Tuning an antibody Fv against a YlxR family protein

The starting design is an antibody Fv, a pair of heavy and light variable domains, sitting against a largely helical patch of a YlxR family protein from Tepidiforma. Every structure and outcome here is a computed prediction, and none comes from an experiment.

Target sequence: MRLVRAPDGHVRIDPTGRAAGRGAYLHPYRECWEKALRGGTIKHALKVTPAVDDLEALRAFGLALPAKEGDCV

Starting design: VH: EVQLQQSGAELVKPGASVKLSCTASGFTITNTFMHWVKQRPEQGLEWIGRIFPSAGLTRYDPKFQGKATITADTSSNSAYLQVSSLTSEDTAVYYCARNNVETGIASYWGQGTSVTVSS VL: DIQMTQTTSSLSASLGDRVTISCRASQDVSTYLNWYQQKPDGTVKLLIYYASKLQSGVPSRFSGSGSGTDYSLTISNLEQEDVATYFCQQNNGGSDTFGGGTKLEIK

Computed backbone of the complex, before any changes:
Amino acid sequence: MRLVRAPDGHVRIDPTGRAAGRGAYLHPYRECWEKALRGGTIKHALKVTPAVDDLEALRAFGLALPAKEGDCV
Amino acid sequence: EVQLQQSGAELVKPGASVKLSCTASGFTITNTFMHWVKQRPEQGLEWIGRIFPSAGLTRYDPKFQGKATITADTSSNSAYLQVSSLTSEDTAVYYCARNNVETGIASYWGQGTSVTVSS
Amino acid sequence: DIQMTQTTSSLSASLGDRVTISCRASQDVSTYLNWYQQKPDGTVKLLIYYASKLQSGVPSRFSGSGSGTDYSLTISNLEQEDVATYFCQQNNGGSDTFGGGTKLEIK
């Protein structure tokens, strides 16, 4: 799943992979998503401190993802 | 207070389509999962699918793939379920539900919309 | 897809009883298993989430247990208001499938 820092500076989920902005890829599994949100991975990859509302949206999305069947690679 | 208000009962003919609405108040649907659930008379709950409105991402139970279409309109704070090619098996109550964003579990439910498919 | 089975479709018990409702998943759901109550008027409420966590506002006589593929809802000290149908639901497989339900009646 691609995350993008949009031109307005917001971090969004980009399901098509075509949205304008700096992108990063994150495995669409609950554990992987939670790990990325706790660490500096998103901040480092996208070169932005995500807005509080953006982090809340990413967290809400991650909680409905399936459990990982293997390692986050 | 979080509320989901569903559209009124529908009486429809076989072969037609129906579009049901679910309007949220007390929260926005933009960055939440919205679900649709079917219940036939005297039967159990069947999960139809869900949408994450800001991403436009849907997922359907295989039984409803091609039968149901879930959409959302963030400007009206509403989710929609369209059921096509109606048969008597589509006669049911249809519920919408919203995830609690802290738990990720559907804990806010609408009152249901009754759909009757009759010739 | 993960299929959920509640082999008991209806159950009759007396006030004050302890009842247990069982639910089995076709594959491991890793405690991503929830319990819902549907009252006779159609009202649906979440009771238990993540197998054993009590939803806010739900009486403590409700409890959940289990792991892997086998889960249970226990109602102790049964009350008249507990007349309802109880559904398990998994949310571990990408689809959020329900069990067939167990209708609880009081003698």

Numbering runs sequentially along each chain, and binder residues are always marked heavy or light. The heavy chain covers a hydrophobic surface. In CDR-H1, heavy N31 rests on target A57, and heavy F33 on F61 and A64. In CDR-H2, heavy F52 and L57 also meet target F61, heavy A55 and L57 reach target I13 and P15 respectively, and heavy R50 hydrogen-bonds to the backbone of target A64. Heavy V101 in CDR-H3 lies against target A60, while light Y32 and N91 both hydrogen-bond to target R30.

Each variant is built from and compared with the reference, the best design so far.

Problem: Light N92, in CDR-L3, only grazes target R30, P66 and A67. Suppose light N92Y is introduced. What happens to predicted binding?

Solution: It improves greatly, and this variant becomes the reference. The tyrosine lies against target A67, their backbones form a hydrogen bond, and light Y32 now meets A67 too. The ring probably helps settle a loosely held edge of the interface.

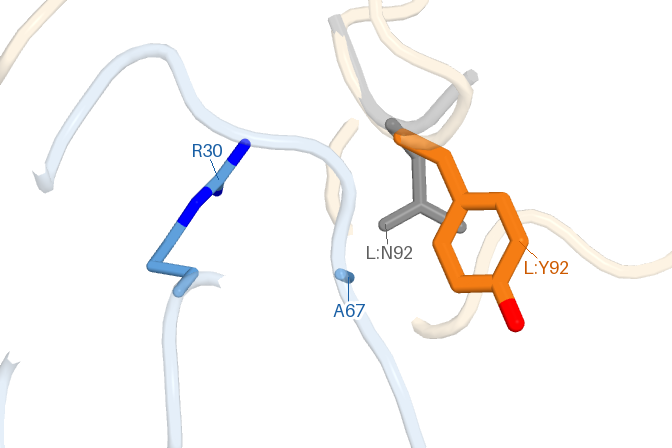
Light N92Y near target R30 and A67, with the old side chain in gray, the new one in orange and target residues in blue. These views use one predicted model apiece and draw its polar contacts as dashes; a bond that most other predictions lack is treated as absent in the text.

Problem: Heavy F33 presses against target F61 and A64. Does heavy F33S leave binding unchanged?

Solution: No, predicted binding goes down. Serine loses F61 and hardly reaches A64. Heavy R50 moves against target A64, but heavy A55 loses a contact with target P15. A small polar side chain seems a poor substitute for a ring on this greasy surface.

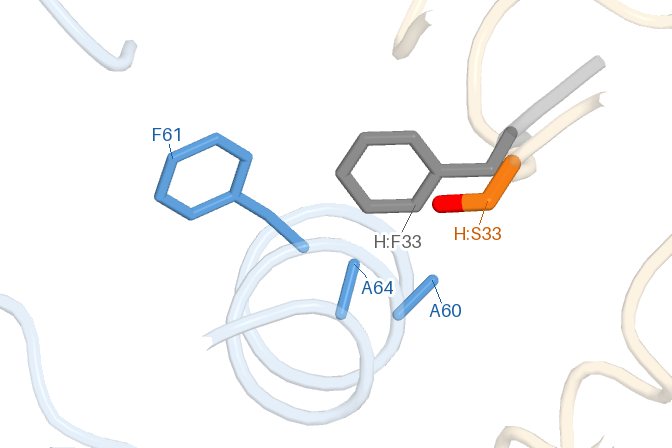
Heavy F33S with target A60, F61 and A64.

Problem: Heavy V101 sits on target A60. Is heavy V101T an upgrade or a downgrade?

Solution: Neither; the prediction is a sideways move, so valine stays. Threonine has nearly the same branched shape and keeps the A60 contact, suggesting that a hydroxyl is tolerated when the shape is preserved.

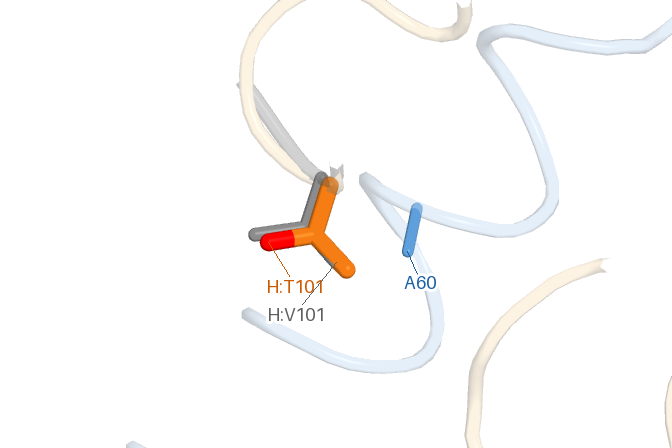
Heavy V101T beside target A60.

Problem: Heavy F33Q puts a longer polar side chain in place of the ring that meets target F61 and A64. Does binding drop?

Solution: Yes, it is predicted to drop. Glutamine keeps A64, which heavy R50 now also leans on, but misses F61, and heavy V101 comes off target A60. Serine and glutamine both lose F61, so the contact between the two rings probably matters.

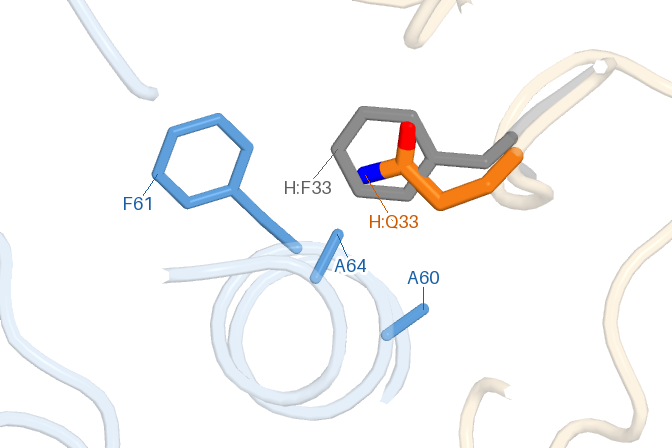
Heavy F33Q with target A60, F61 and A64.

Problem: Heavy T103, in CDR-H3, just brushes target L63. What happens to binding with heavy T103I?

Solution: Predicted binding stays put, and so does the reference. Isoleucine also only brushes L63, so its extra hydrophobic surface apparently goes unused.

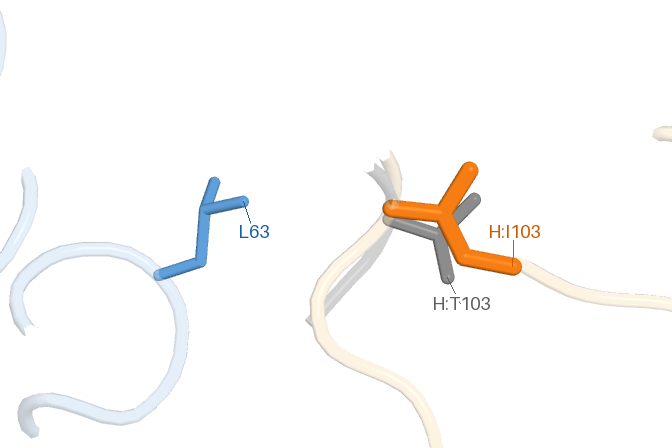
Heavy T103I near target L63.

Problem: Heavy F52 lies against target F61. Suppose it is swapped for leucine, as heavy F52L. What would binding do?

Solution: It would probably weaken sharply. The variant has no reliably modelled pose, so its contacts cannot be read. Leucine is still hydrophobic, which hints that this position needs the size or flat face of a ring.

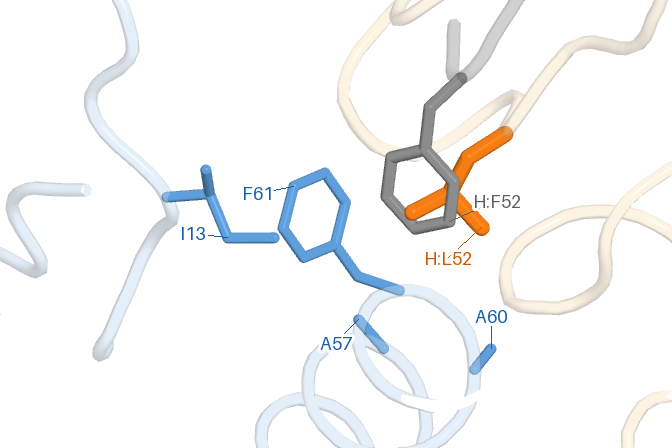
Heavy F52L with target I13, A57, A60 and F61.

Problem: Heavy G104, in CDR-H3, makes only glancing contact with target L63. Does heavy G104F leave binding unchanged?

Solution: No, predicted binding falls steeply, and no trustworthy placement on the target emerges. There may be no room for a ring, or the loop may need a backbone shape that glycine adopts most easily.

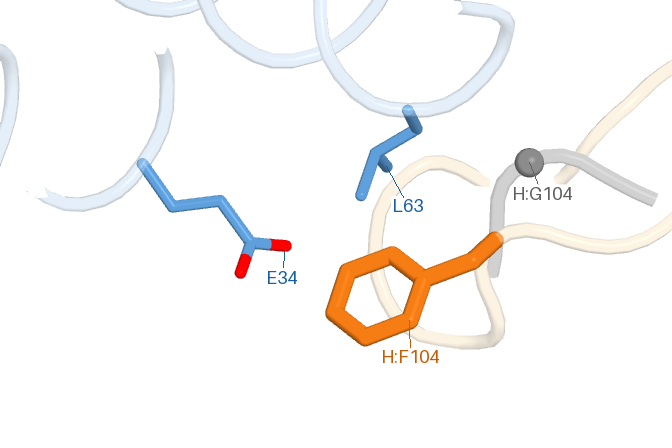
Heavy G104F near target E34 and L63.

Problem: Heavy G104D puts a smaller, charged side chain at that same glycine beside target L63. Is it an upgrade or a downgrade?

Solution: A large predicted downgrade. Aspartate contacts target L63 and A64, and light Y50 gains a hydrogen bond to target R30. However, heavy R50 loses its hydrogen bond to target A64, and heavy A55 and V101 leave target P15 and A60. Accommodating the side chain appears to shift the binder off its established contacts.

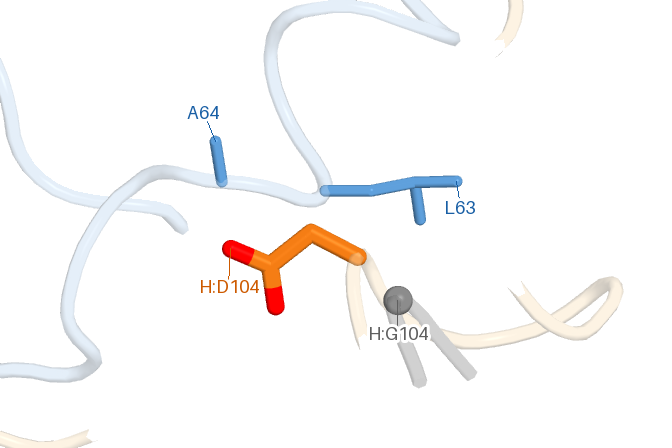
Heavy G104D with target L63 and A64, the old binder laid onto the new pose.

Problem: Light N91, in CDR-L3, hydrogen-bonds through its backbone to target R30. Judge the light N91T variant: does binding drop?

Solution: No, it holds steady in the prediction, and the mutation is not kept. Threonine has no consistent target contact, while heavy R50 settles against target A64. The lost bond may be worth little, or the new contact may offset it.

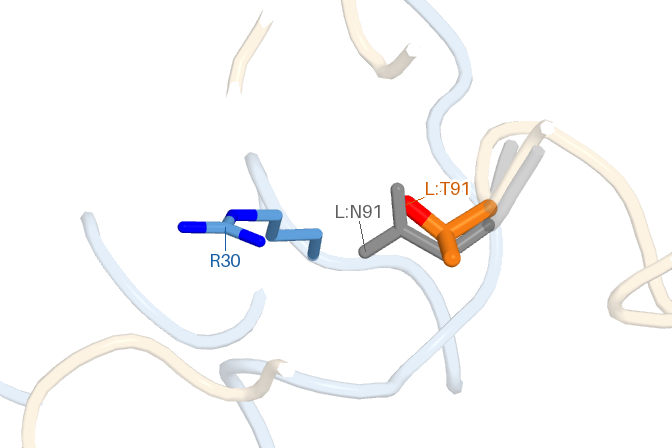
Light N91T beside target R30.

Problem: Heavy G104N places a neutral amide where glycine skims target L63. What happens to binding?

Solution: Predicted binding decreases greatly, with no dependable pose. Aromatic, charged and neutral polar replacements all fare badly, which points to tight space or backbone geometry more than to any one chemistry.

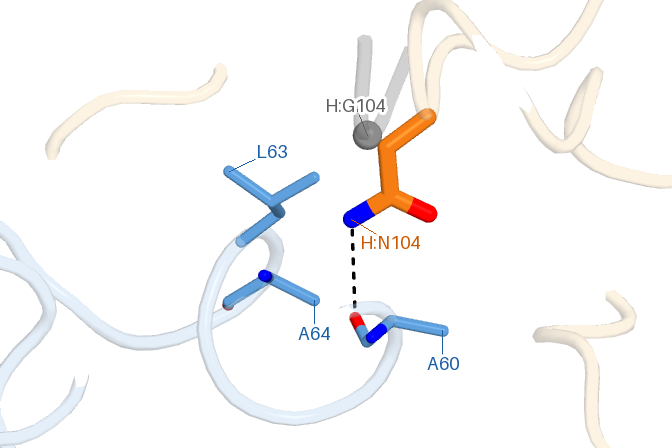
Heavy G104N with target A60, L63 and A64.

Problem: Light Y92 rests on target A67 and shares a backbone hydrogen bond with it. Suppose light Y92D is introduced. What would happen to binding?

Solution: It is expected to weaken. Aspartate keeps the backbone bond, and light Y32 picks up a hydrogen bond to target R30, but the packing of light position 92 against A67 disappears. The tyrosine's benefit therefore seems to involve the ring itself, though the new charge could also carry a cost.

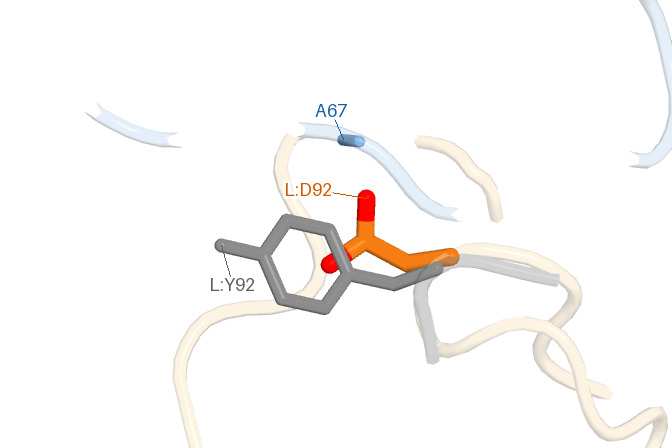
Light Y92D beside target A67.

Problem: Light Y32, in CDR-L1, lies across target R30 and A67. Does light Y32T leave binding unchanged?

Solution: No, computed binding goes down. Threonine scarcely reaches either residue, and added contact between heavy R50 and target A64 does not make up for it. Spanning both probably takes a large side chain.

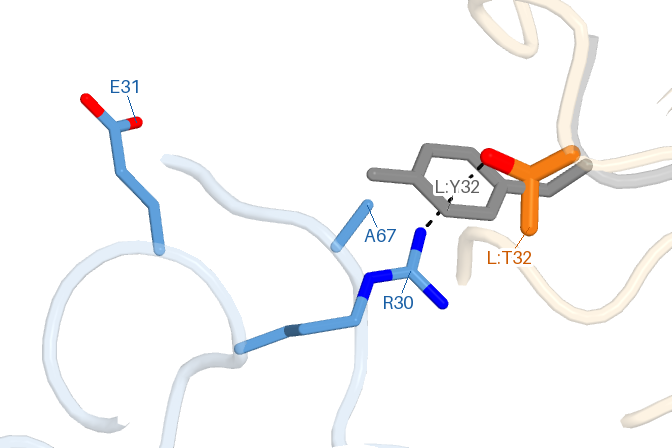
Light Y32T with target R30, E31 and A67.

Problem: Light G94, in CDR-L3, is just within reach of target P66. Is light G94L an upgrade or a downgrade?

Solution: A predicted downgrade. Yet leucine sits against P66, heavy R50 gains contact with target A64, and heavy L57 reaches target M1. These contacts do not explain the loss.

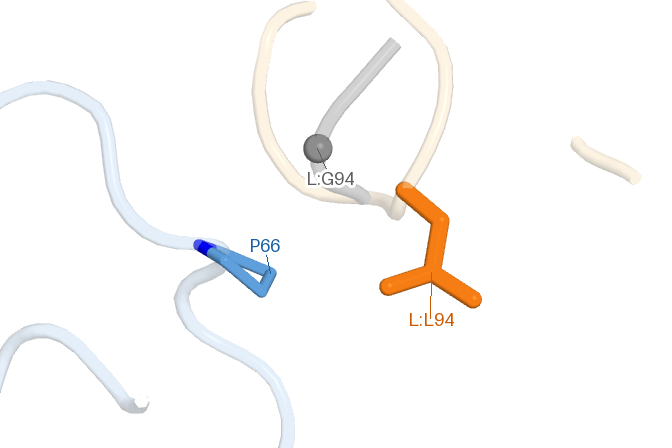
Light G94L beside target P66.

Problem: Heavy L57 touches target P15 and F61. Judge the heavy L57Y variant: does binding drop?

Solution: No, predicted binding climbs, and this variant, which also carries light N92Y, becomes the reference. Tyrosine keeps P15 and F61 and extends to target M1. The longer, flatter side chain likely covers more of this hydrophobic patch, and rings generally pair well with proline and methionine.

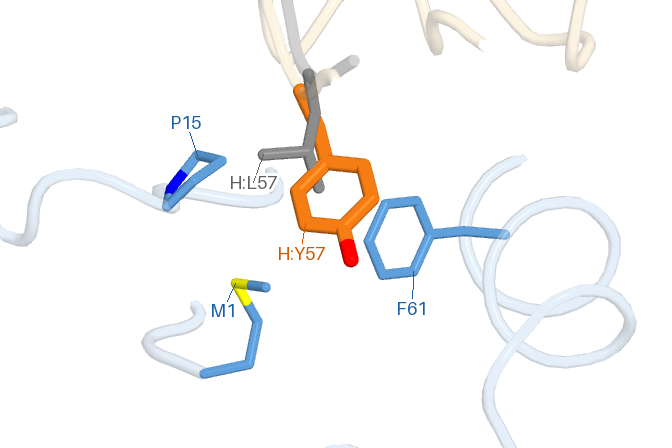
Heavy L57Y with target M1, P15 and F61.

Problem: Heavy E102, in CDR-H3, has only a faint contact with target L63. What happens to binding with heavy E102S?

Solution: Computed binding stays put, and glutamate is retained. Serine is just as marginal a neighbor of L63, so neither length nor charge seems to count for much here.

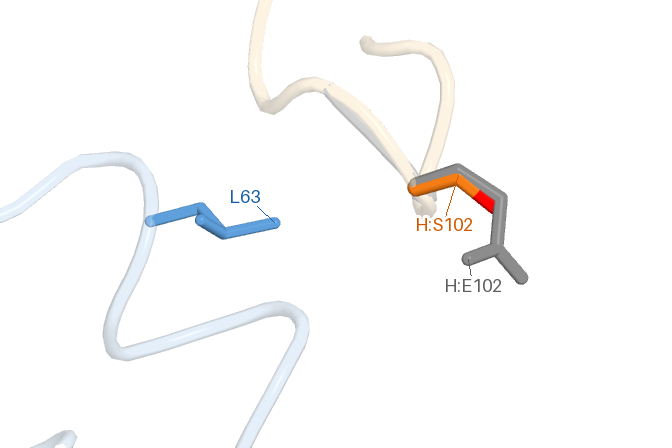
Heavy E102S near target L63.

Problem: Suppose light G94W replaces the glycine that grazes target P66 with tryptophan. What would happen to binding?

Solution: Little change is predicted, so the reference stands. Tryptophan contacts target P28 and P66 without a net benefit. Since leucine fares worse than glycine in the earlier reference, replacing this residue may carry a cost that the broader ring only just repays.

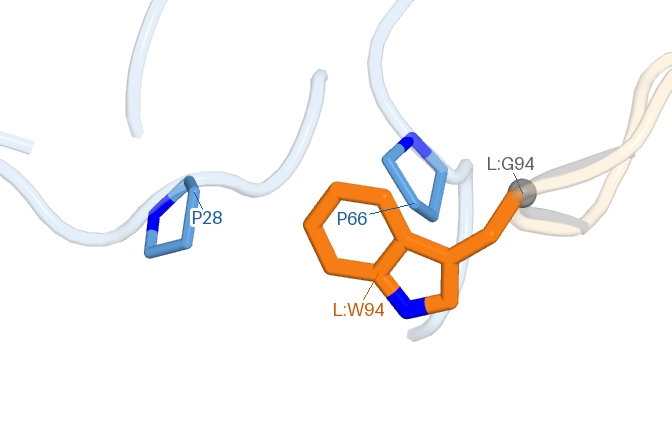
Light G94W with target P28 and P66.

The best design overall carries light N92Y and heavy L57Y. It is predicted to bind far better than the starting design, and its interface is modelled with confidence.

Final design: VH: EVQLQQSGAELVKPGASVKLSCTASGFTITNTFMHWVKQRPEQGLEWIGRIFPSAGYTRYDPKFQGKATITADTSSNSAYLQVSSLTSEDTAVYYCARNNVETGIASYWGQGTSVTVSS VL: DIQMTQTTSSLSASLGDRVTISCRASQDVSTYLNWYQQKPDGTVKLLIYYASKLQSGVPSRFSGSGSGTDYSLTISNLEQEDVATYFCQQNYGGSDTFGGGTKLEIK

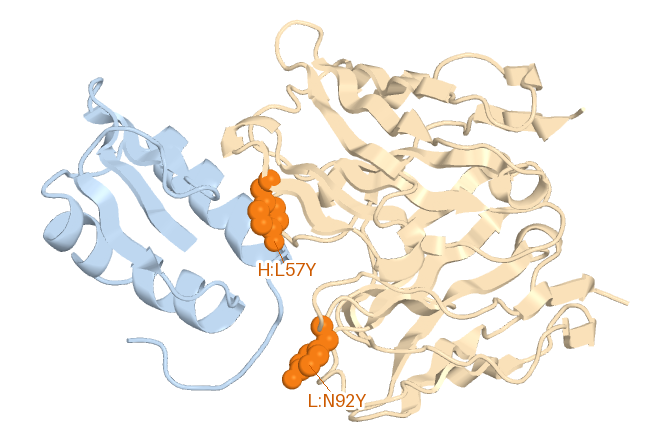
The whole final complex, with the target in pale blue, the binder in pale orange and the side chains that differ from the start as orange spheres.

For this target, the predictions favor aromatic side chains on a mostly hydrophobic surface. Heavy F33, F52 and Y57 gather around target F61, with the tyrosine also covering M1 and P15. Light Y32 and Y92 hold target A67, with the former reaching R30 and the latter adding a backbone hydrogen bond. Smaller residues fill in: heavy N31 on target A57, heavy A55 on target I13 and P15, and valine or threonine at heavy 101 on target A60. Heavy R50 supplies a hydrogen bond to the backbone of target A64, though its importance is not tested directly.

The predictions disfavor trading the rings at heavy 33 and 52 or light 32 and 92 for smaller side chains, and they strongly favor keeping glycine at heavy 104. The mutations tried at heavy 102, heavy 103 and light 91 make little difference. At light 94, leucine is best avoided and tryptophan brings no gain, so added contact alone is no assurance of better predicted binding.